The target is a STAS domain-containing protein.

Target sequence: MTAPGDSAPSETSDGLRVTRSWESDRLVLVLRGDLDMDTLAIAQQEVTAAEGQAPPVLVLDLSQLAFVDSSGVRLVLLAQQEADDTSRRFAVRLGHGSTRRLFDMLGITARLEVLDDGEVSSP

Starting nanobody, numbered sequentially along the chain: QVQLVESGGGLVQPGGRLRLSCAASGFEVEEFINQWYRQSPGTERELVAAIGSSGDSTDYGDSVKGRFTISRDNAKTTVYLEMNSLKPEDTATYYCSAFNVRDSYWGRGTQVTVSS

Modelled complex:
């Protein structure tokens, strides 16, 4: 589970911070730090809580992540599926760094509504 | 049994060169994105380089762009990181990974130390 082994103790759930805020009718979750198997429970809890508020639009802002692995990518894809299942909009911010390139390499960017910084989706 | 094993780390002077290798076994390396990342004690992990499953796309962290090159030899199931113009700031444990939407695998790391 833990990826690196150079420090004896693993960085656990304290390696991710999630902040929630409203931007107009969008509920935005900003994730900072590492989104991986060690931090997935925190991220999932926050996403589930946000989905329970039934916002017209849920946004996951991944542009501030330092690291993301396959479990983090699956969390995003499952959030998209939940939004589809409940007829709500879901979007992501990927930024312009390594997270964006990773999603592009995986071939999944086209399946998501991607917001640029400061861009607002048209109704 | 899936394994990723890094090698090639060591002590090198500033301006020097190293080549890291990541030997993969137990899976088809072509089905995965491969990454190198690094971490020093007390810091967050930093993505160093990534190479796509087809081998045609690569990405690099800003701090290493132009100095490091990731590549992959599918016949040997090995991923490489060529490191040139090394700086003290590159001192870290370097890890390789293999990653797709279903699975992530990690190596145990190899130490790189850049010091006079």
């Amino acid at each position: 589970m833990t990826a690196p082994g150079d420090s004896a103790p693993s960085e656990t759930s304290d390696g991710l911070r999630v902040t929630r805020s409203w931007e107009s009718d969008r509920l935005v979750l900003v994730l900072r730090g590492d989104l991986d198997m060690d931090t997935l429970a925190i991220a999932q809890q926050e996403v589930t809580a946000a989905e329970g508020q039934a916002p017209p639009v849920l946004v996951l802002d991944l542009s501030q992540l330092a690291f993301v692995d396959s479990s983090g990518v699956r969390l995003v894809l499952l959030a998209q599926q939940e939004a589809d299942d409940t007829s709500r909009r879901f979007a992501v911010r990927l930024g312009h760094g390594s997270t964006r390139r990773l999603f592009d390499m995986l071939g999944i960017t086209a399946r998501l509504e991607v917001l640029d910084d400061g861009e607002v989706s048209s109704p | 049994q899936v394994q990723l094993v890094e090698s090639g780390g060591g002590l090198v002077q500033p301006g020097g060169r190293l080549r890291l290798s990541c030997a993969a076994s137990g899976f088809e390396v072509e089905e995965f994105i491969n990454q190198w990342y690094r971490q020093s004690p007390g810091t967050e992990r930093e993505l160093v380089a990534a190479i796509g499953s087809s081998g045609d796309s690569t990405d690099y962290g800003d701090s290493v762009k132009g100095r490091f090159t990731i590549s992959r030899d599918n016949a040997k199931t090995t991923v490489y990181l060529e490191m040139n113009s090394l700086k003290p700031e590159d001192t870290a444990t370097y890890y390789c990974s293999a990653f797709n939407v279903r699975d992530s695998y990690w190596g145990r790391g190899t130490q790189v130390t850049v010091s006079s």

All structures and binding outcomes here are computed predictions, not assay results.

The first candidate changes Gly52 to Leu and Asp59 to His in the binder's CDR2, and predicted binding suffers greatly. Gly52 only grazes target Met105, whereas Asp59 forms a salt bridge with target Arg101. The variant cannot be placed reliably, perhaps through added bulk or lost charge, and the starting design remains the current lead.

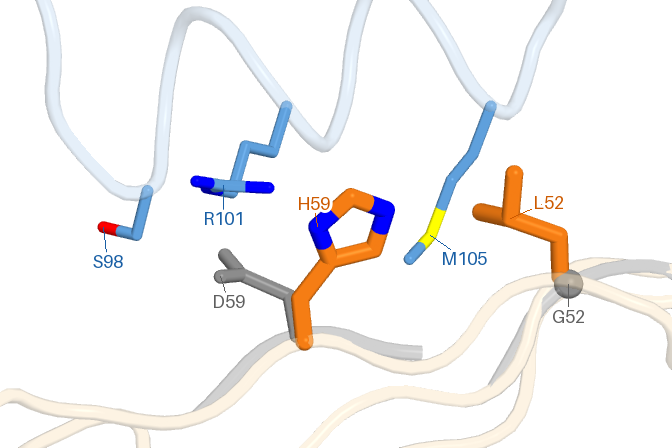
Asp59 to His and Gly52 to Leu, overlaid on the earlier pose, with old side chains gray, new ones orange and target Ser98, Arg101 and Met105 blue. Dashes in these pictures mark polar contacts in a single prediction; the text goes by what most predictions agree on, which may be fewer bonds.

For binding to the target, combining Ile51 to Thr, Ser57 to Tyr, Asp59 to Trp and Asn100 to Thr is predicted to be highly detrimental. Only Asp59 has substantial contacts to lose, but without a dependable complex no single edit can be blamed.

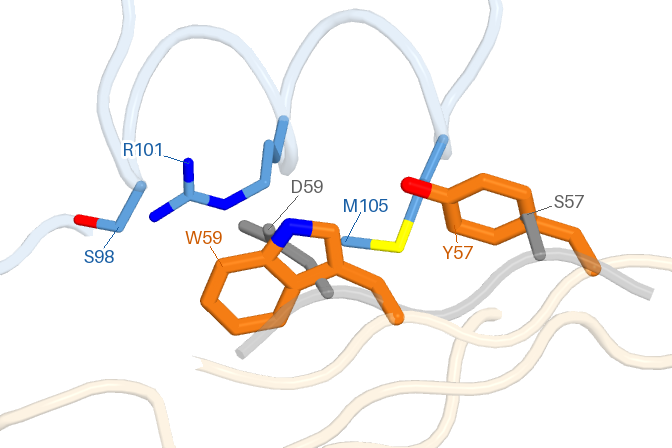
Asp59 to Trp and Ser57 to Tyr, with target Ser98, Arg101 and Met105.

The binder's CDR3 is changed by Phe99 to Tyr and Asp103 to Gly. What follows for modelled binding is severe impairment. Phe99 lies against target Asp69, Ser70, Val73, Leu102 and Leu106, while Asp103 is peripheral. A hydroxyl may be costly to bury on this largely nonpolar patch, and glycine may loosen the loop.

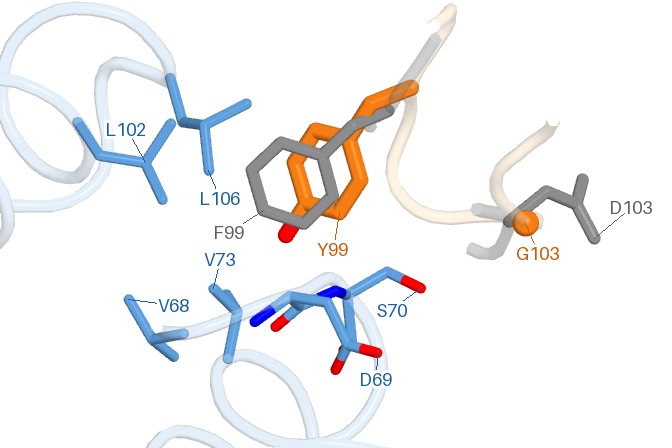
Phe99 to Tyr and Asp103 to Gly, with target Ser70, Val73 and Leu102.

With Ala50 to Tyr and Asp59 to Lys, predicted engagement of the target wanes sharply. Ala50 rests on target Met105, where a ring may not fit, and lysine would put a positive charge beside target Arg101.

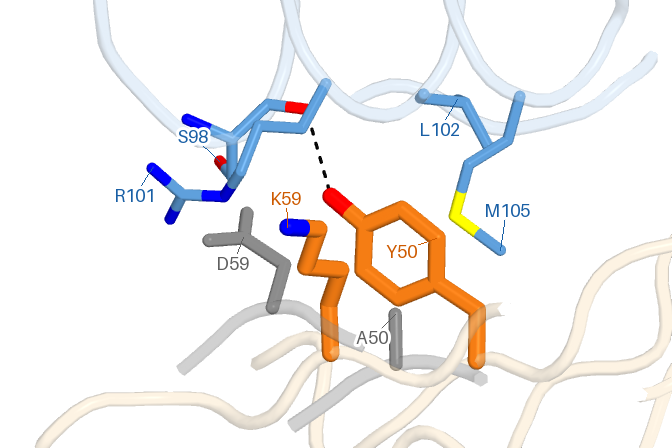
Ala50 to Tyr and Asp59 to Lys, with target Arg101 and Met105.

As for Ile33 to Ser with Phe99 to Tyr, computed binding suffers heavily. Ile33, in CDR1, covers target Met105 and Leu106. Both edits add polarity against a hydrophobic helix face, which may explain why no settled arrangement emerges.

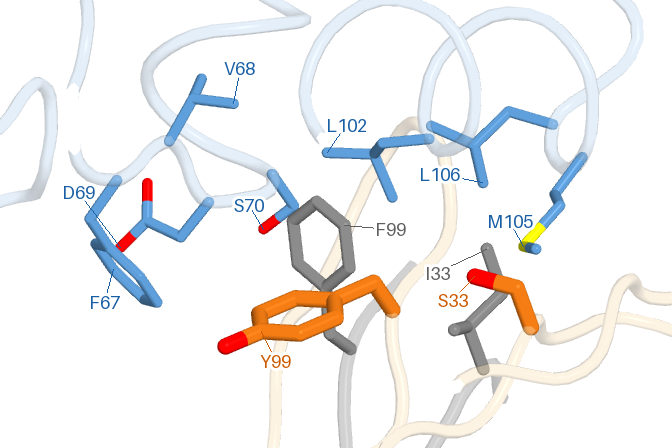
Phe99 to Tyr and Ile33 to Ser, with target Leu102, Met105 and Leu106.

Ser104 to Lys is predicted to be strongly detrimental. This CDR3 serine hydrogen bonds to target Ser70 through both backbone and side chain, a close fit that a long, charged lysine probably cannot reproduce.

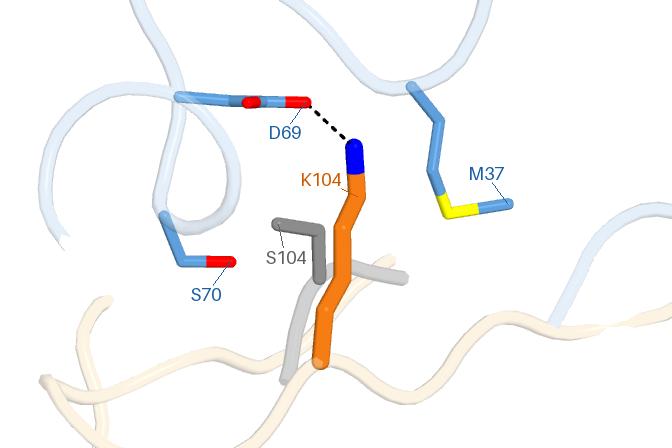
Ser104 to Lys, with target Met37, Asp69 and Ser70.

The binder next receives Asp59 to Tyr and Ser104 to Thr. What follows is a predicted enhancement, and this candidate becomes the current lead. Tyr59 gives up the salt bridge but lies against target Ser98 and Arg101. Thr104 keeps both bonds to target Ser70 and adds one to its backbone, while the backbone of binder Asn100 also reaches that serine. The richer network plausibly helps, though neither edit is isolated.

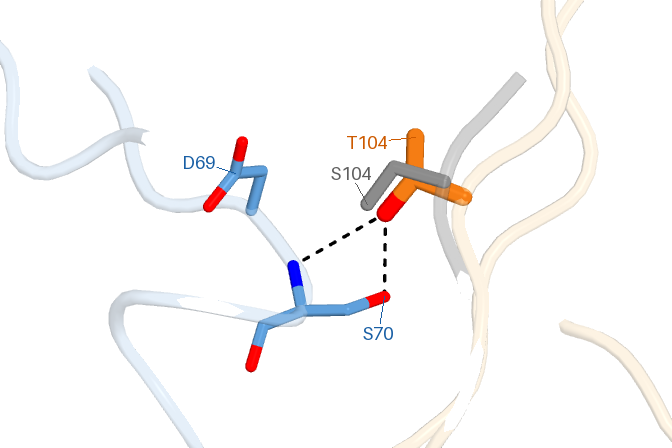
Ser104 to Thr, with target Asp69 and Ser70.

With Ile51 to Leu, Phe99 to Asn, Val101 to Pro and Arg102 to Pro, modelled engagement falls steeply. The backbones of Val101 and Arg102 bond to target Arg74, and consecutive prolines could distort that stretch. Asparagine also removes the ring that covers target Val73 and Leu106.

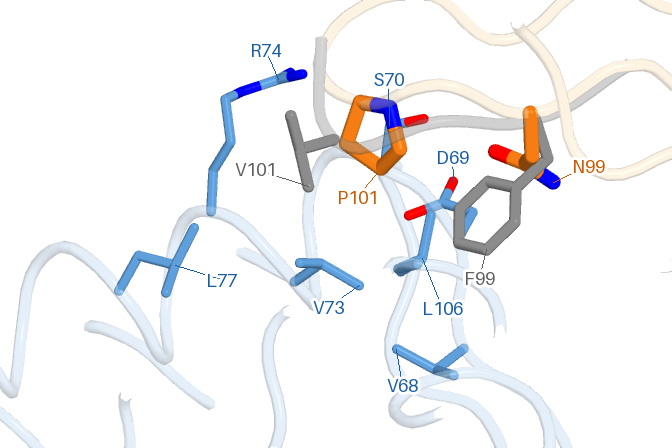
Val101 to Pro and Phe99 to Asn, overlaid on the earlier pose, with target Val73, Arg74 and Leu106.

In the case of Ala50 to Trp and Phe99 to Trp, expected binding suffers badly. Both residues already sit against the target, at Met105 and around Val73 respectively, so two indole rings may overfill the interface.

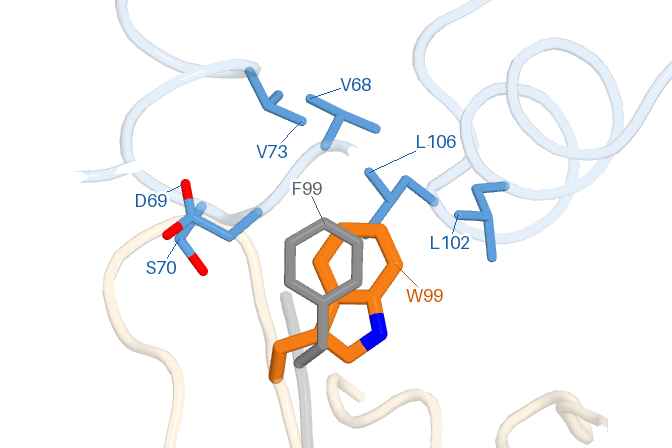
Phe99 to Trp, overlaid on the earlier pose, with target Asp69, Val73 and Leu106.

Pairing Ser57 to Tyr with Phe99 to Asn is computed to be very detrimental. Ser57 only skims target Met105, so losing the extensive packing of Phe99 seems the likelier cause, although no reliable structure shows this.

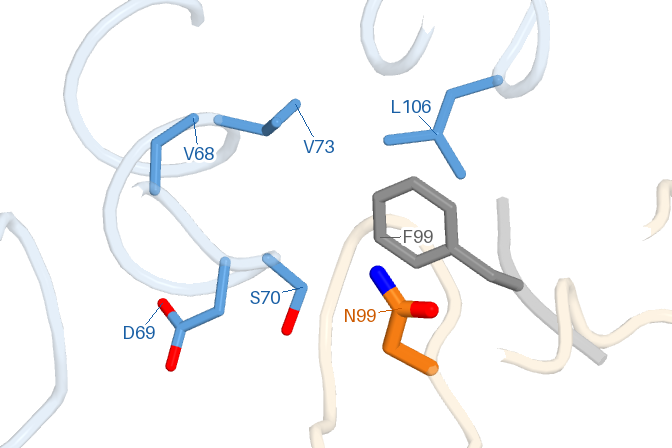
Phe99 to Asn, with target Asp69, Val73 and Leu106.

Another candidate carries Ser57 to Asn, Tyr59 to Phe, Phe99 to Leu and Arg102 to Phe. The predicted result is impairment. Asn57 settles against target Met105, and Phe102 keeps the backbone bond to target Arg74. However, Phe59 loses target Ser98, and Leu99 trades target Ser70 and Val73 for Leu102. These losses may outweigh the gains.

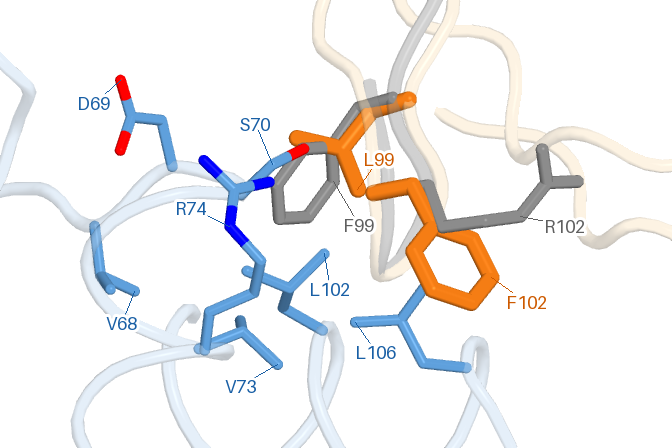
Phe99 to Leu and Arg102 to Phe, with target Asp69, Arg74 and Leu102.

With Ile33 to Val, Tyr59 to Asp, Asn100 to Ser and Arg102 to Leu, computed engagement wanes. Binder Val33 and Phe99 both gain target Leu102, the salt bridge to target Arg101 returns, and the backbone bonds persist. The contacts do not explain the decline.

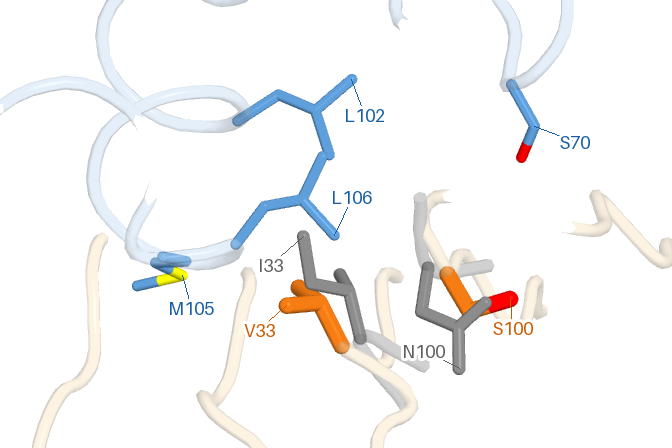
Ile33 to Val and Asn100 to Ser, with target Ser70, Leu102 and Met105.

On changing Asn100 to His, predicted binding suffers greatly. Asn100 bonds to target Ser70 through its backbone, so the larger ring may act indirectly, by disturbing the shape of CDR3.

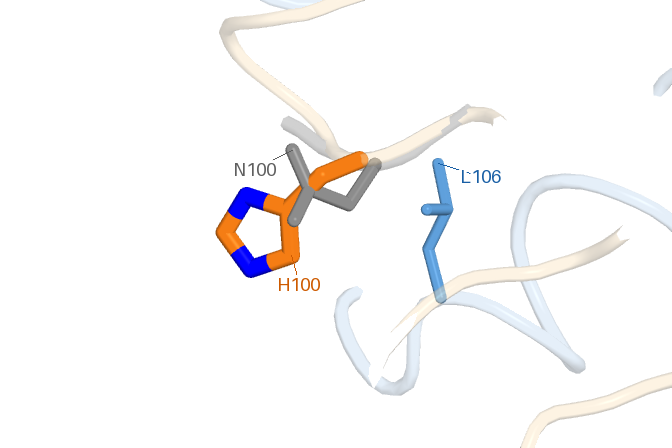
Asn100 to His, overlaid on the earlier pose, with target Leu106.

For modelled binding, Arg102 to Leu alone is highly detrimental, leaving no trustworthy complex. Arg102 bonds to target Arg74 through its backbone, yet leucine keeps that bond in the earlier four-edit combination. The cause is unclear and may depend on the surrounding sequence.

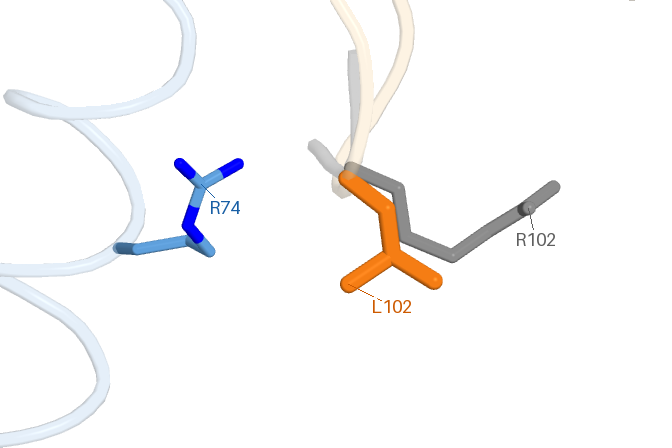
Arg102 to Leu, overlaid on the earlier pose, with target Arg74.

The binder is changed by Ile33 to Val alone. Predicted binding is enhanced, and the edit joins the current lead. Valine, one carbon smaller, still covers target Met105 and Leu106. Binder Phe99 gains target Leu102 while leaving Ser70 and Val73, and binder Val101 leaves target Leu106. The trimmed side chain may let the loops seat more comfortably.

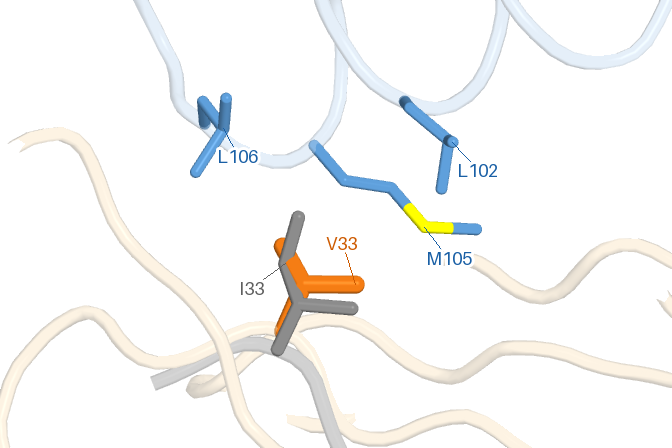
Ile33 to Val, with target Leu102, Met105 and Leu106.

With Val33 to Tyr, Gln35 to Val, Phe99 to Asn and Val101 to Tyr, expected engagement drops sharply. Val33 and Phe99 together cover target Leu102, Met105 and Leu106, and a bulky ring and a polar amide may suit that surface poorly.

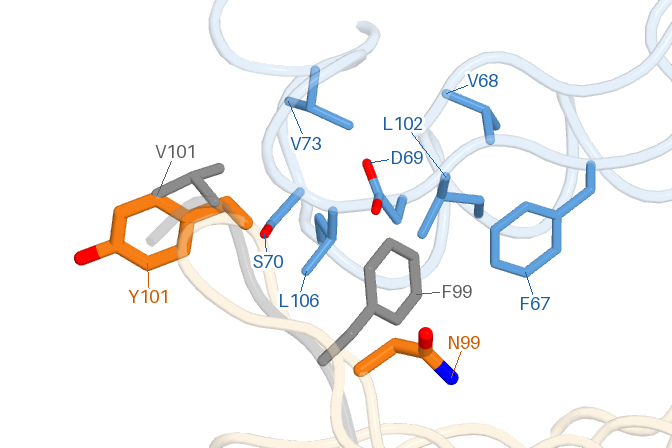
Val101 to Tyr and Phe99 to Asn, with target Val73, Leu102 and Leu106.

As for Glu31 to Asp, Tyr59 to Asp, Phe99 to Val and Asn100 to Ser, predicted binding improves, and all four are carried forward. Asp31 just brushes target Leu106, Asp59 keeps target Arg101 but not Ser98, and Ser100 preserves the backbone bond to target Ser70. Val99 touches only target Leu102, a contact that binder Val33 gains and binder Leu47 loses. An aromatic ring at position 99 thus appears dispensable here, though the gain cannot be assigned to one edit.

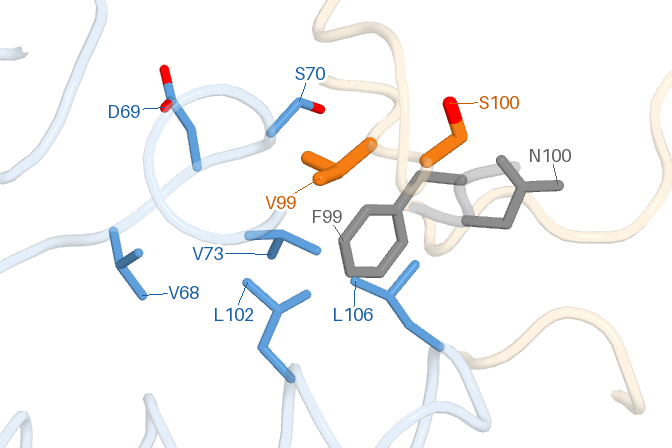
Phe99 to Val and Asn100 to Ser, with target Ser70, Val73 and Leu102.

Val33 to Leu with Gly52 to Arg is predicted to be severely detrimental. Val33 now meets target Leu102, Met105 and Leu106, and Gly52 lies at the edge of the same methionine. Either enlargement could crowd this helix.

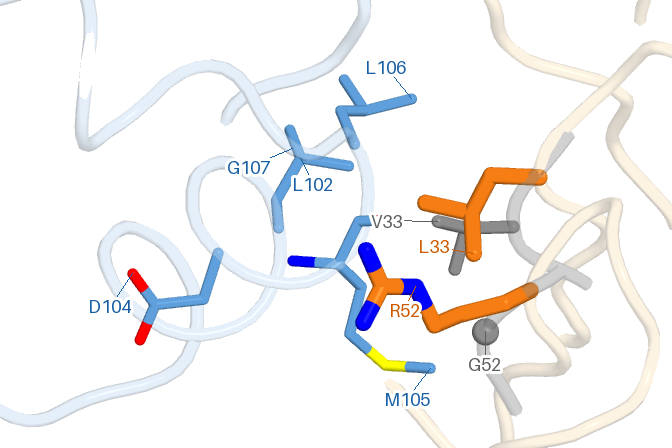
Val33 to Leu and Gly52 to Arg, with target Leu102, Asp104, Met105 and Leu106.

The binder then receives Ser57 to Asp and Asp103 to Asn. What follows for computed binding is enhancement, and both edits are kept. Asp57 rests against target Met105, which serine only grazes, while Asn103 retains the backbone bond to target Ser70. Closer packing or the relocated negative charge may be responsible.

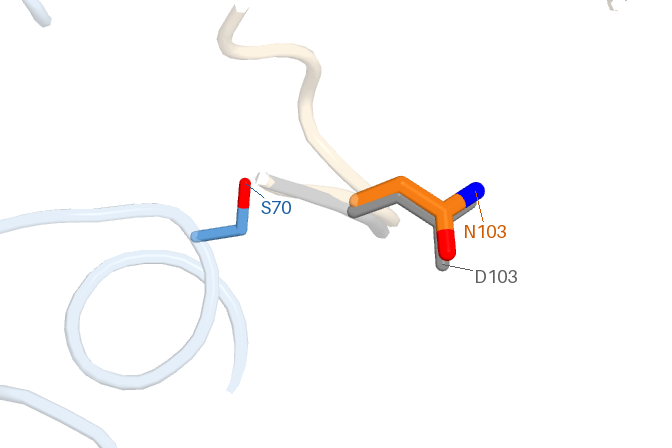
Asp103 to Asn, with target Ser70.

This last candidate is the best overall, predicted to bind far better than the starting design. It carries Glu31 to Asp, Ile33 to Val, Ser57 to Asp, Phe99 to Val, Asn100 to Ser, Asp103 to Asn and Ser104 to Thr, and its interface is modelled with confidence.

Final sequence: QVQLVESGGGLVQPGGRLRLSCAASGFEVEDFVNQWYRQSPGTERELVAAIGSSGDDTDYGDSVKGRFTISRDNAKTTVYLEMNSLKPEDTATYYCSAVSVRNTYWGRGTQVTVSS

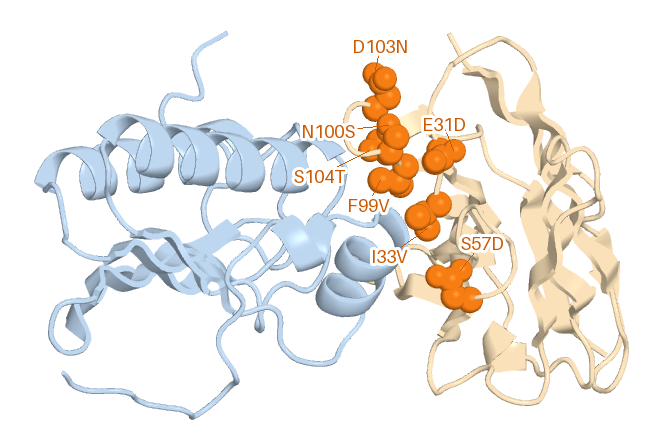
The final complex, with the target pale blue, the binder pale orange and side chains that differ from the start as orange spheres.

The predictions favor compact nonpolar side chains against the target's helices. Binder Val33, Ala50 and Val99 cover target Leu102, Met105 and Leu106, with binder Asp57 alongside the methionine, and binder Val101 meets target Val73. They also favor a small hydroxyl-bearing residue at binder position 104, where threonine joins the backbones of binder Ser100 and Asn103 in hydrogen bonding to target Ser70. Binder Asp59 forms a salt bridge with target Arg101 in the final model, although tyrosine is also accommodated there. In the unedited framework, Tyr37, Arg45 and Trp106 gather around target Phe67, and Arg45 pairs with target Asp34 and Asp36.

The clearest things to avoid in the binder are lysine at 104, histidine at 100 and leucine at 102, each predicted to be damaging on its own. Less certainly, because they appear only alongside other edits, the predictions disfavor large residues at 50 and 52, serine, leucine or tyrosine at 33, asparagine, tyrosine or tryptophan at 99, and prolines at 101 and 102.